The target is a YbhB/YbcL family Raf kinase inhibitor-like protein from Actinomycetota. Its site consists mostly of loops, with a small stretch of helix, and mixes acidic, polar and hydrophobic side chains.

The target's sequence is: MDLSSTSITPGSYIAMTHAEPGVGGQNISPELSWTPGPEGTASYTITCFDPDAPTGSGWWHWVVTDIPAEVTSLAEGADLPDGARSWTNDYGYSGWGGPWPPPGPAHHYEFRVFAVGVPRLDVPDDASCASARLTLSFNTLAEAGFTALFANPAS

Our binder is a nanobody of 122 residues, which starts as: QVQLQESGGGLVQAGGSLRLSCAASGRTSSLGAMGWFRQAPGKEREFVAAVRGGIGGGYNADSVKGRFTISRDNAKNTVSLQMNSLKPEDTAVYYCAAARSGTVKIELYKYWGQGTQVTVSS

Here is the predicted structure of the unmutated complex.
Amino acid sequence: MDLSSTSITPGSYIAMTHAEPGVGGQNISPELSWTPGPEGTASYTITCFDPDAPTGSGWWHWVVTDIPAEVTSLAEGADLPDGARSWTNDYGYSGWGGPWPPPGPAHHYEFRVFAVGVPRLDVPDDASCASARLTLSFNTLAEAGFTALFANPAS
Amino acid sequence: QVQLQESGGGLVQAGGSLRLSCAASGRTSSLGAMGWFRQAPGKEREFVAAVRGGIGGGYNADSVKGRFTISRDNAKNTVSLQMNSLKPEDTAVYYCAAARSGTVKIELYKYWGQGTQVTVSS
Repeated sequence: MDLSSTSITPGSYIAMTHAEPGVGGQNISPELSWTPGPEGTASYTITCFDPDAPTGSGWWHWVVTDIPAEVTSLAEGADLPDGARSWTNDYGYSGWGGPWPPPGPAHHYEFRVFAVGVPRLDVPDDASCASARLTLSFNTLAEAGFTALFANPAS
Repeated sequence: QVQLQESGGGLVQAGGSLRLSCAASGRTSSLGAMGWFRQAPGKEREFVAAVRGGIGGGYNADSVKGRFTISRDNAKNTVSLQMNSLKPEDTAVYYCAAARSGTVKIELYKYWGQGTQVTVSS
């Protein structure tokens, strides 16, 4: 299982087009593509997490669960496929929330895909990203990911 | 489905003010951003302002920065645009729009109102 992007080169800086408007970006979700998970995969989950955010617990930029098993990509800026759930990011709105780190060293943005053994995670729609991630950990058959960078231009 | 209805347009003299309102109904919980776009005669529709939930807040196009303020009332599912220091070049049809993400890019706004005319006379 592998995760790739035409929007983001792994290990490279995320373009301003995907950054949060607070830093001058357009807040457009990146394209992501993955190879199929193992036998038994019933759905996929995509996450983007910044462990470097100075919150004591990181920052959830994107969580999308219950992606149908026949889906292996999300187009740049696309609406989610039917059945998928978009979670409230740590900025407090639904969907992708782009990089907006404080001035300073670049932050790491961990993009991951999870092959999930159930078609829908048993987690309420109003639960936190952390709660969804916990339930995800008990249902994951395989995972893949890459890390990208972003630094506030004011750095 | 989400349905959007604008109100508050009209005729105003240059230097004047107007407040536009947009009421959203339907499945509004799926929305990441709501905002305003405008189209002047002979021009393409352009971004004016948008607002997201939480600390994402509101943001404006450079052409209206400092003059227009966008606000959202989640309890009433309404978005308002306070337009101050109006200029003749602000004359346009103003459209309320909504997206399922926090984007500012017009192509990603899926829900649109019918528009309300704002005319600024010199």

Numbering runs sequentially along each chain, not by an antibody scheme. All structures and binding outcomes here are computational estimates, and none has been measured. Each mutant is built on the current lead, the best design so far.

Binder Arg52 forms a salt bridge with target Glu20 and rests against Pro21 and Tyr93, Gly54 grazes target Tyr91 and Gly92, and Leu108 touches target Ile28 and Gly77. Is R52G with G54I and L108R a good idea or a bad one? A bad one: predicted binding drops sharply. No reliable pose emerges; losing the salt bridge is one plausible cause.

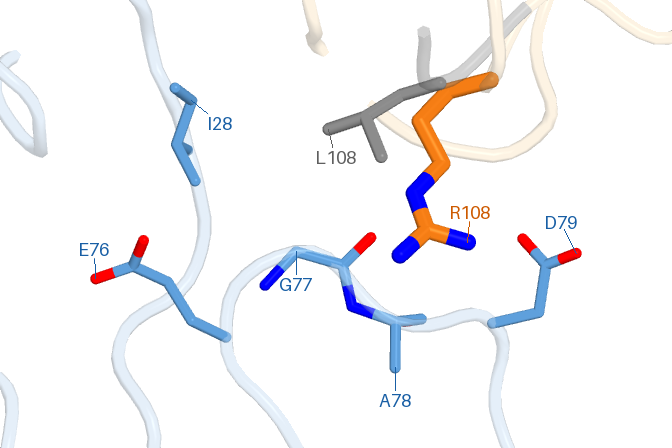
L108R beside target Ile28, Gly77 and Asp79, with the old side chain gray, the new one orange and target residues blue. Throughout, dashed lines are the polar contacts of just the one model drawn; the discussion ignores those that don't recur across predictions.

Binder Gly102 hydrogen-bonds through its backbone to target Asn27, and Thr103 bonds to the backbone of target Gln26. Would you call G102Y and T103A, plus G54S at the rim, beneficial, detrimental or neutral? Highly detrimental, by prediction. The complex is too uncertain to show which mutation is responsible.

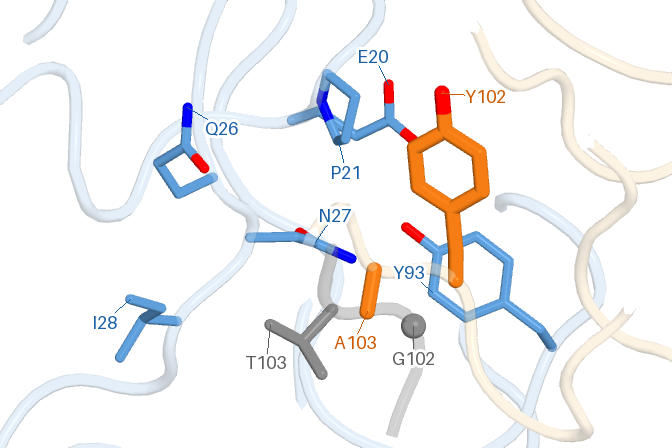
G102Y and T103A near target Pro21, Gln26, Asn27 and Tyr93.

On either side of binder Gly102, Ser101 brushes target Ser94, while Val104 lies against target Gln26 and shares a backbone hydrogen bond with it. Would S101Q, G102F and V104I improve our hit? Yes, a predicted improvement, and this becomes the current lead. Gln101 hydrogen-bonds to target Asp79 and the backbones of Gly77 and Ala78. Phe102 keeps the backbone bond and nestles against target Pro21, Asn27 and Tyr93, while Ile104 stays against Gln26. Binder Ile55 shifts its backbone bond from target Tyr91 to Gly92. Both the ring's hydrophobic contact and the new polar bonds may contribute.

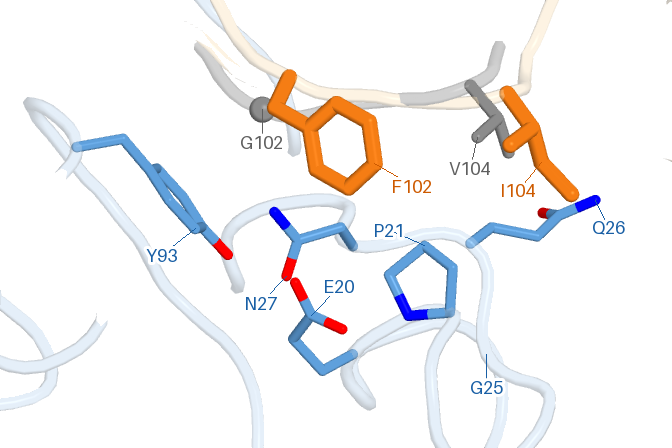
G102F and V104I among target Pro21, Gln26, Asn27 and Tyr93.

Binder Lys105 leans on target Ile28. Would K105I compromise the hold? Yes, severely, in the model. Ile105 meets target Gln26 instead, the backbone bonds around binder Ile55 rearrange, and Gln101 loses its bond to target Ala78. A branched side chain here seems able to shift the pose, at least without accompanying mutations.

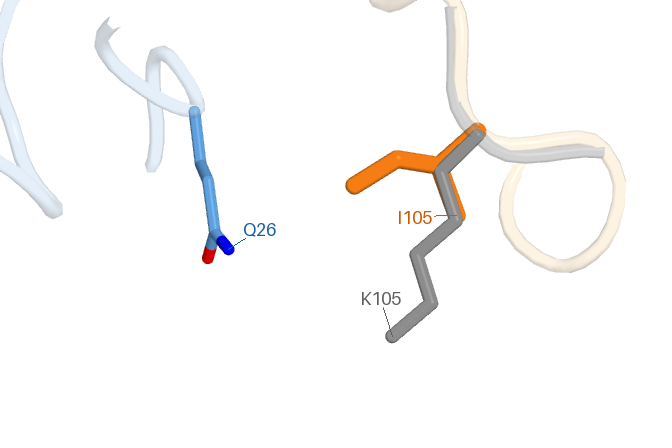
K105I near target Gln26, with the old binder laid onto the new pose.

Binder Arg52 still pairs with target Glu20, Gly56 skims target Tyr91 and Tyr93, and Lys105 meets target Ile28. Is combining R52K, G56A and K105I a gain or a loss? Seemingly a large loss in predicted binding. There is no dependable pose, and K105I, damaging alone, is a reasonable suspect.

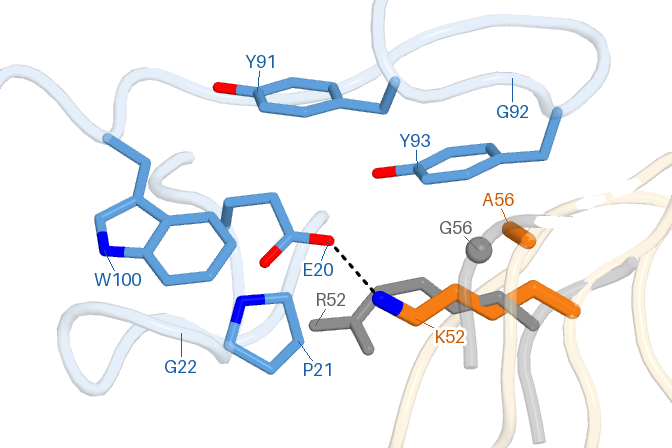
R52K and G56A near target Glu20, Tyr91, Gly92 and Tyr93.

Binder Ile106 has no lasting contact with the target. Does I106S, joined to the same G56A and K105I, favour or disfavour binding? It is predicted to do neither, so the current lead stays. Ala56 rests on target Tyr93, Ile105 reaches both target Gln26 and Ile28, and Ile55 returns to target Tyr91. The cost of K105I apparently depends on its company.

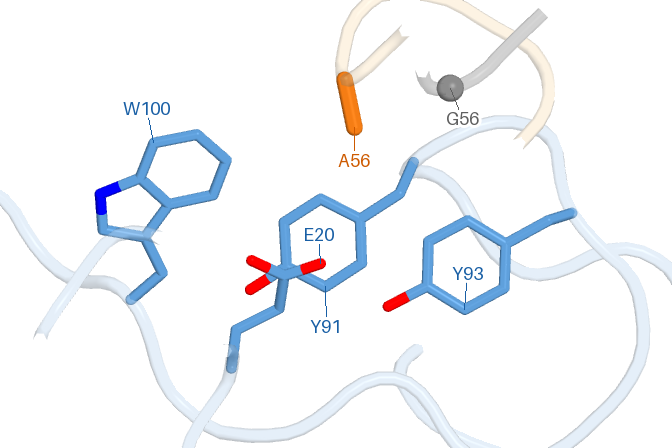
G56A beside target Tyr91 and Tyr93.

Binder Tyr59 touches target Pro21, Gln101 bonds to the target loop around Ala78, and Phe102 contacts target Pro21, Asn27 and Tyr93. Are Y59G, Q101W and F102Y a good idea? No, computed binding falls steeply. With no trustworthy pose, we can only suspect the missing ring at 59, crowding at 101 or the added hydroxyl at 102.

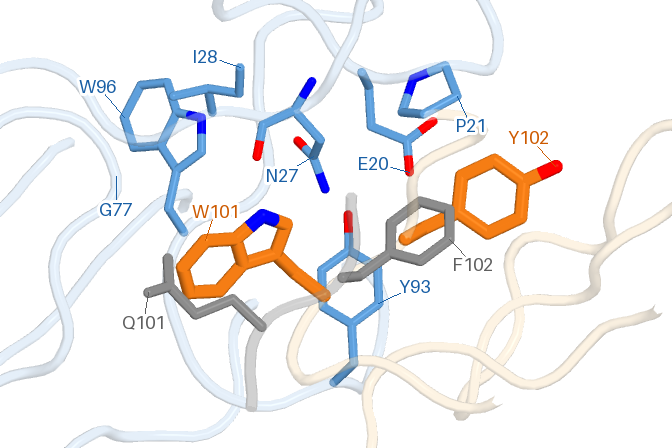
Q101W and F102Y near target Pro21, Asn27, Gly77 and Tyr93.

Now take G54E, F102M and T103A, at binder positions that respectively graze target Gly92, cover Pro21 and Tyr93, and bond to Gln26. Beneficial, detrimental or neutral? Strongly detrimental, the prediction says. No clear pose forms; perhaps flexible methionine replaces a flat ring poorly, or threonine's hydroxyl is missed.

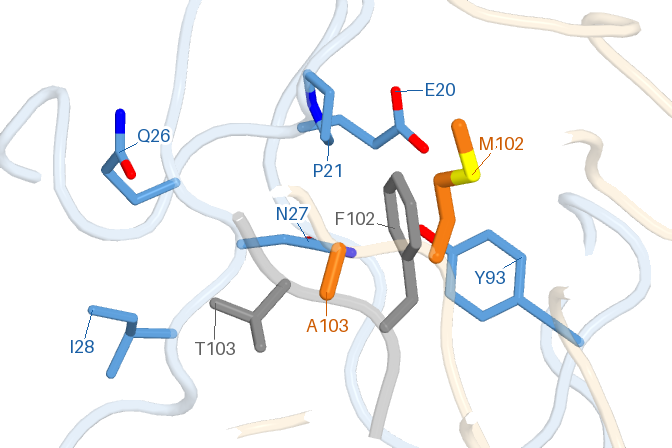
F102M and T103A beside target Pro21, Gln26 and Tyr93.

Return to binder Arg52 on target Glu20 and Tyr93, the lightly touching Gly56, and the unengaged Ile106. Would swapping in R52K, G56A and I106S improve matters? Yes, expected binding improves, and all three are carried forward. Lys52 keeps the salt bridge and the Tyr93 contact, while Ala56 fits against target Gly92 and Tyr93 and gains a backbone bond to Gly92. That closer fit may explain the gain, though no mutation is isolated. Notice that, unlike the two similar combinations, this one retains Lys105.

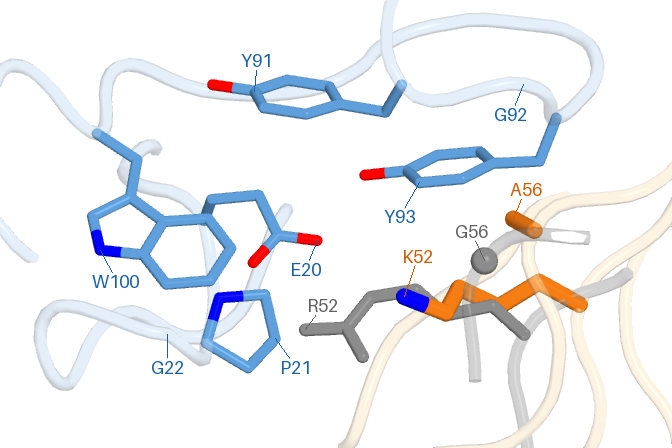
R52K and G56A with target Glu20, Gly92 and Tyr93.

Binder Gly53 and Gly54 lightly touch the target loop around Gly92, and Lys105 remains on target Ile28. Would G53I, G54S and K105S loosen the hold? Yes, the modelled hold weakens greatly. Ser105 still reaches Ile28, but Ile53 finds no stable partner, and binder Ile55 and Ala56 lose their backbone bonds to Gly92. Replacing both glycines may distort the binder's loop.

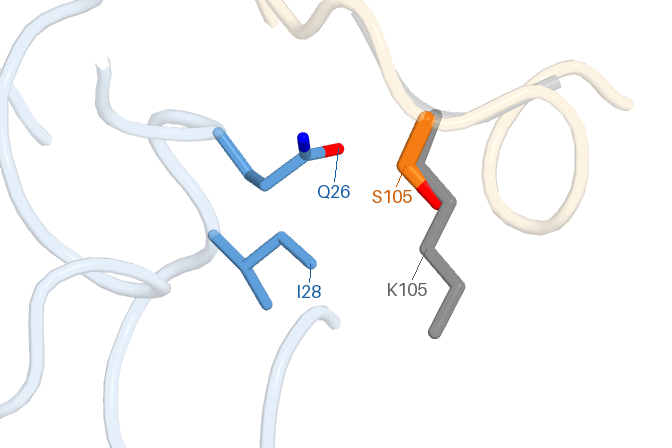
K105S beside target Gln26 and Ile28.

In the current lead, Gln101 hydrogen-bonds to the backbone of target Ala78. In your view, is Q101E a gain or a loss? A heavy predicted loss. No convincing pose remains, but chemistry suggests why: glutamate cannot donate a hydrogen bond as glutamine does, and it brings negative charge near target Asp79.

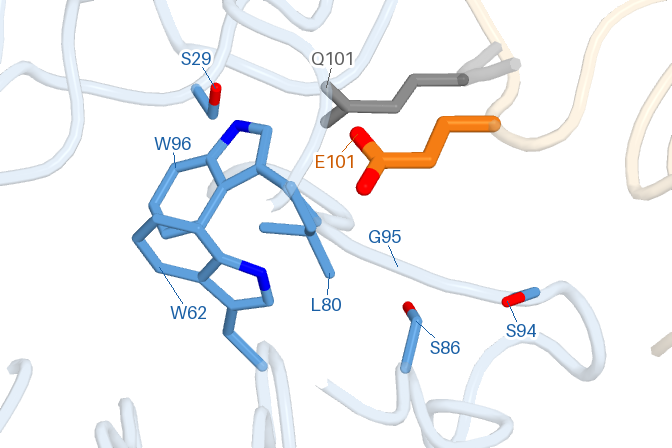
Q101E with target Ser29, Ser94 and Trp96.

Binder Tyr59 lies against target Pro21. Does Y59L favour binding or disfavour it? It strongly disfavours computed binding. The binder cannot be placed with confidence. Aromatic faces stack well on proline, and the shorter leucine probably cannot supply that contact.

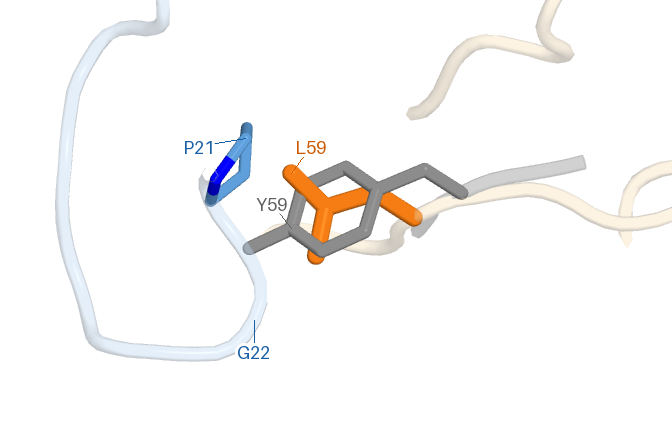
Y59L near target Pro21 and Gly22.

Binder Gly53 skims target Gly92 through Ser94, Leu108 touches target Ile28, and Lys110 forms a salt bridge with target Asp79. G53S, L108I and K110Y: good idea or bad? Bad, with far weaker predicted binding. Ser53 gains a bond to the Ser94 backbone, but Ile108 moves to target Gly77, Tyr110 disengages, and Ile104 loses its backbone bond to target Gln26. The lost charge pair may be part of the cost.

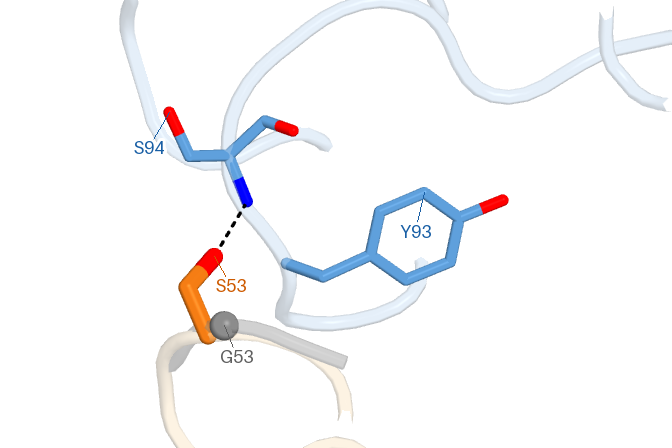
G53S beside target Tyr93 and Ser94.

Binder Gly58 makes no persistent contact with the target. Is G58P beneficial, detrimental or neutral? Beneficial, by prediction, and this mutant becomes the current lead. Pro58 makes no such contact either, so contacts do not explain the gain. Proline may stiffen the backbone next to binder Tyr59.

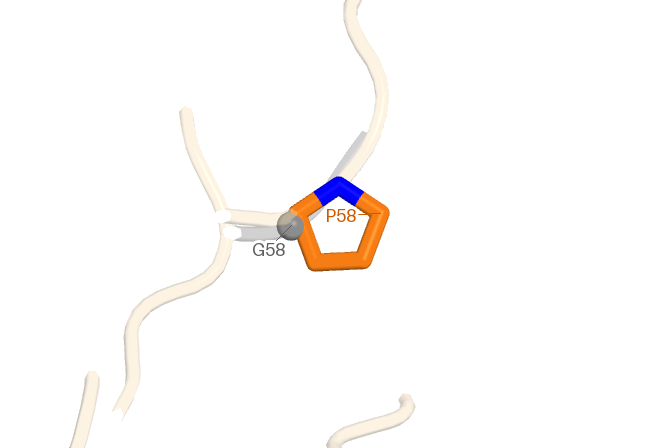
G58P, with no target residue close enough to draw.

Binder Ala56 fits against target Gly92 and Tyr93, Gln101 bonds to target Ala78, and Phe102 covers target Pro21 and Tyr93. Would A56V, Q101E and F102L give us a better hit? No, a major computed setback. The pose is unresolved, and Q101E may suffice to explain it, leaving the other two mutations hard to judge.

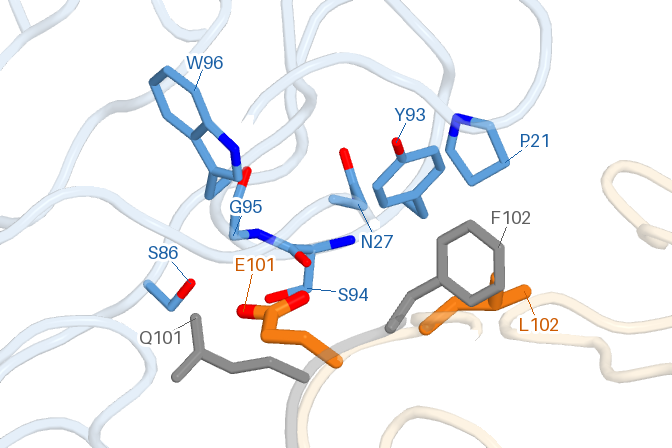
F102L and Q101E near target Pro21, Asn27 and Tyr93, with the mutant laid onto the earlier design's pose.

Binder Gly54 only brushes target Gly92. Would G54H compromise the hold? Unlikely; the predicted hold stays about the same, and we keep the current lead. His54 touches just as lightly, although Ile55 loses its backbone bond to Gly92. This rim position seems to have room for a side chain.

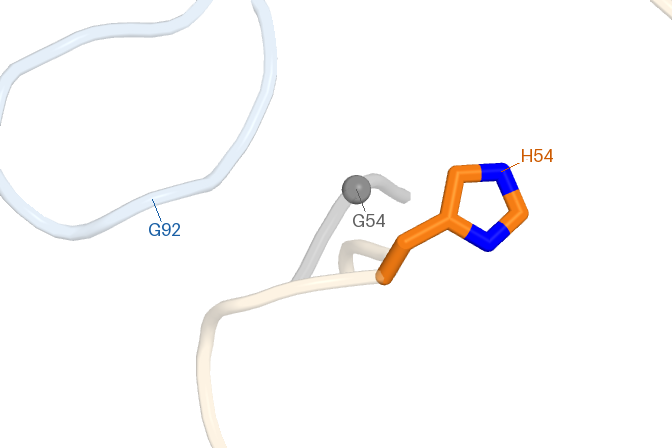
G54H next to target Gly92.

Binder Arg100 rests on target Asp79, Thr103 bonds to the target's Gln26 backbone, and Lys105 meets target Ile28. Do R100V, T103V and K105R amount to a gain or a loss? Seemingly a loss in modelled binding. Val100 still touches Asp79 and Arg105 spans Gln26 and Ile28, but Val103 lacks the hydroxyl for the hydrogen bond. That, or removing positive charge beside Asp79, could be responsible.

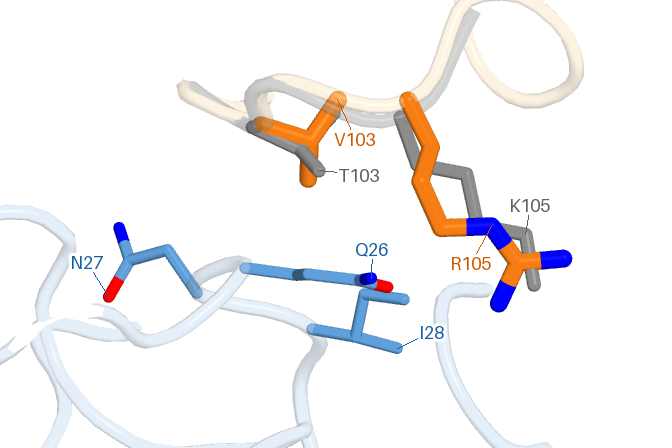
K105R and T103V beside target Gln26, Asn27 and Ile28.

The binder's Ser29, in CDR1, has no regular partner on the target. Does S29F favour or disfavour binding? Neither, as computed, so it is not kept. Phe29 also finds no partner, presumably because it lies outside the interface.

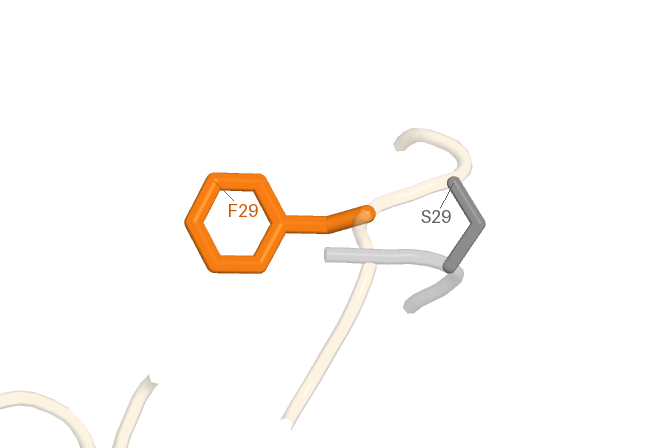
S29F, with no target residue near enough to show.

The best design is therefore the G58P mutant, which carries R52K, G56A, G58P, S101Q, G102F, V104I and I106S and is predicted to bind far better than the start.

Its sequence is: QVQLQESGGGLVQAGGSLRLSCAASGRTSSLGAMGWFRQAPGKEREFVAAVKGGIAGPYNADSVKGRFTISRDNAKNTVSLQMNSLKPEDTAVYYCAAARQFTIKSELYKYWGQGTQVTVSS

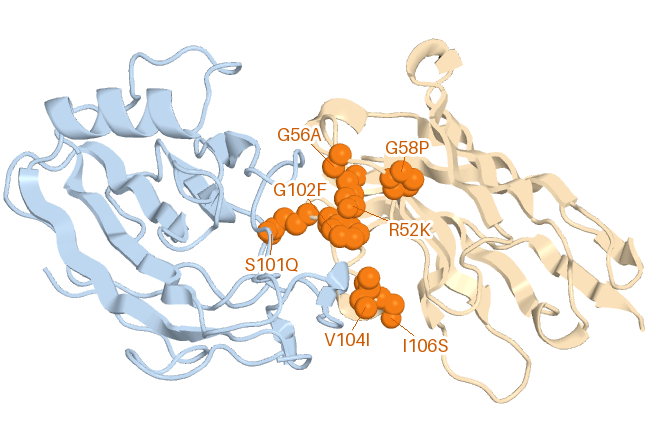
The whole final complex, with the target pale blue, the binder pale orange and side chains that differ from the start as orange spheres.

So what does this target want? The predictions favour aromatic rings around its Pro21, supplied by binder Tyr59 and Phe102, with hydrophobic Ile104 alongside. They favour neutral hydrogen-bonding side chains facing its backbone: Gln101 for target Ala78 and Thr103 for target Gln26. Binder Lys105 and Leu108 cover target Ile28, while the positive Arg100 and Lys110 meet target Asp79.

In CDR2, the favoured arrangement has Ile55 and a small Ala56 bonded backbone to backbone with target Gly92, and proline at 58. Binder Lys52 rests on target Tyr93, though its salt bridge to Glu20 does not appear in the final model.

The clearest things to avoid, each tested alone, are glutamate at 101, leucine at 59 and isoleucine at 105, although one combination tolerates that isoleucine. Replacing Phe102, Thr103 or Lys110 also looks unfavourable in the predictions, but that evidence comes only from mutants with several changes.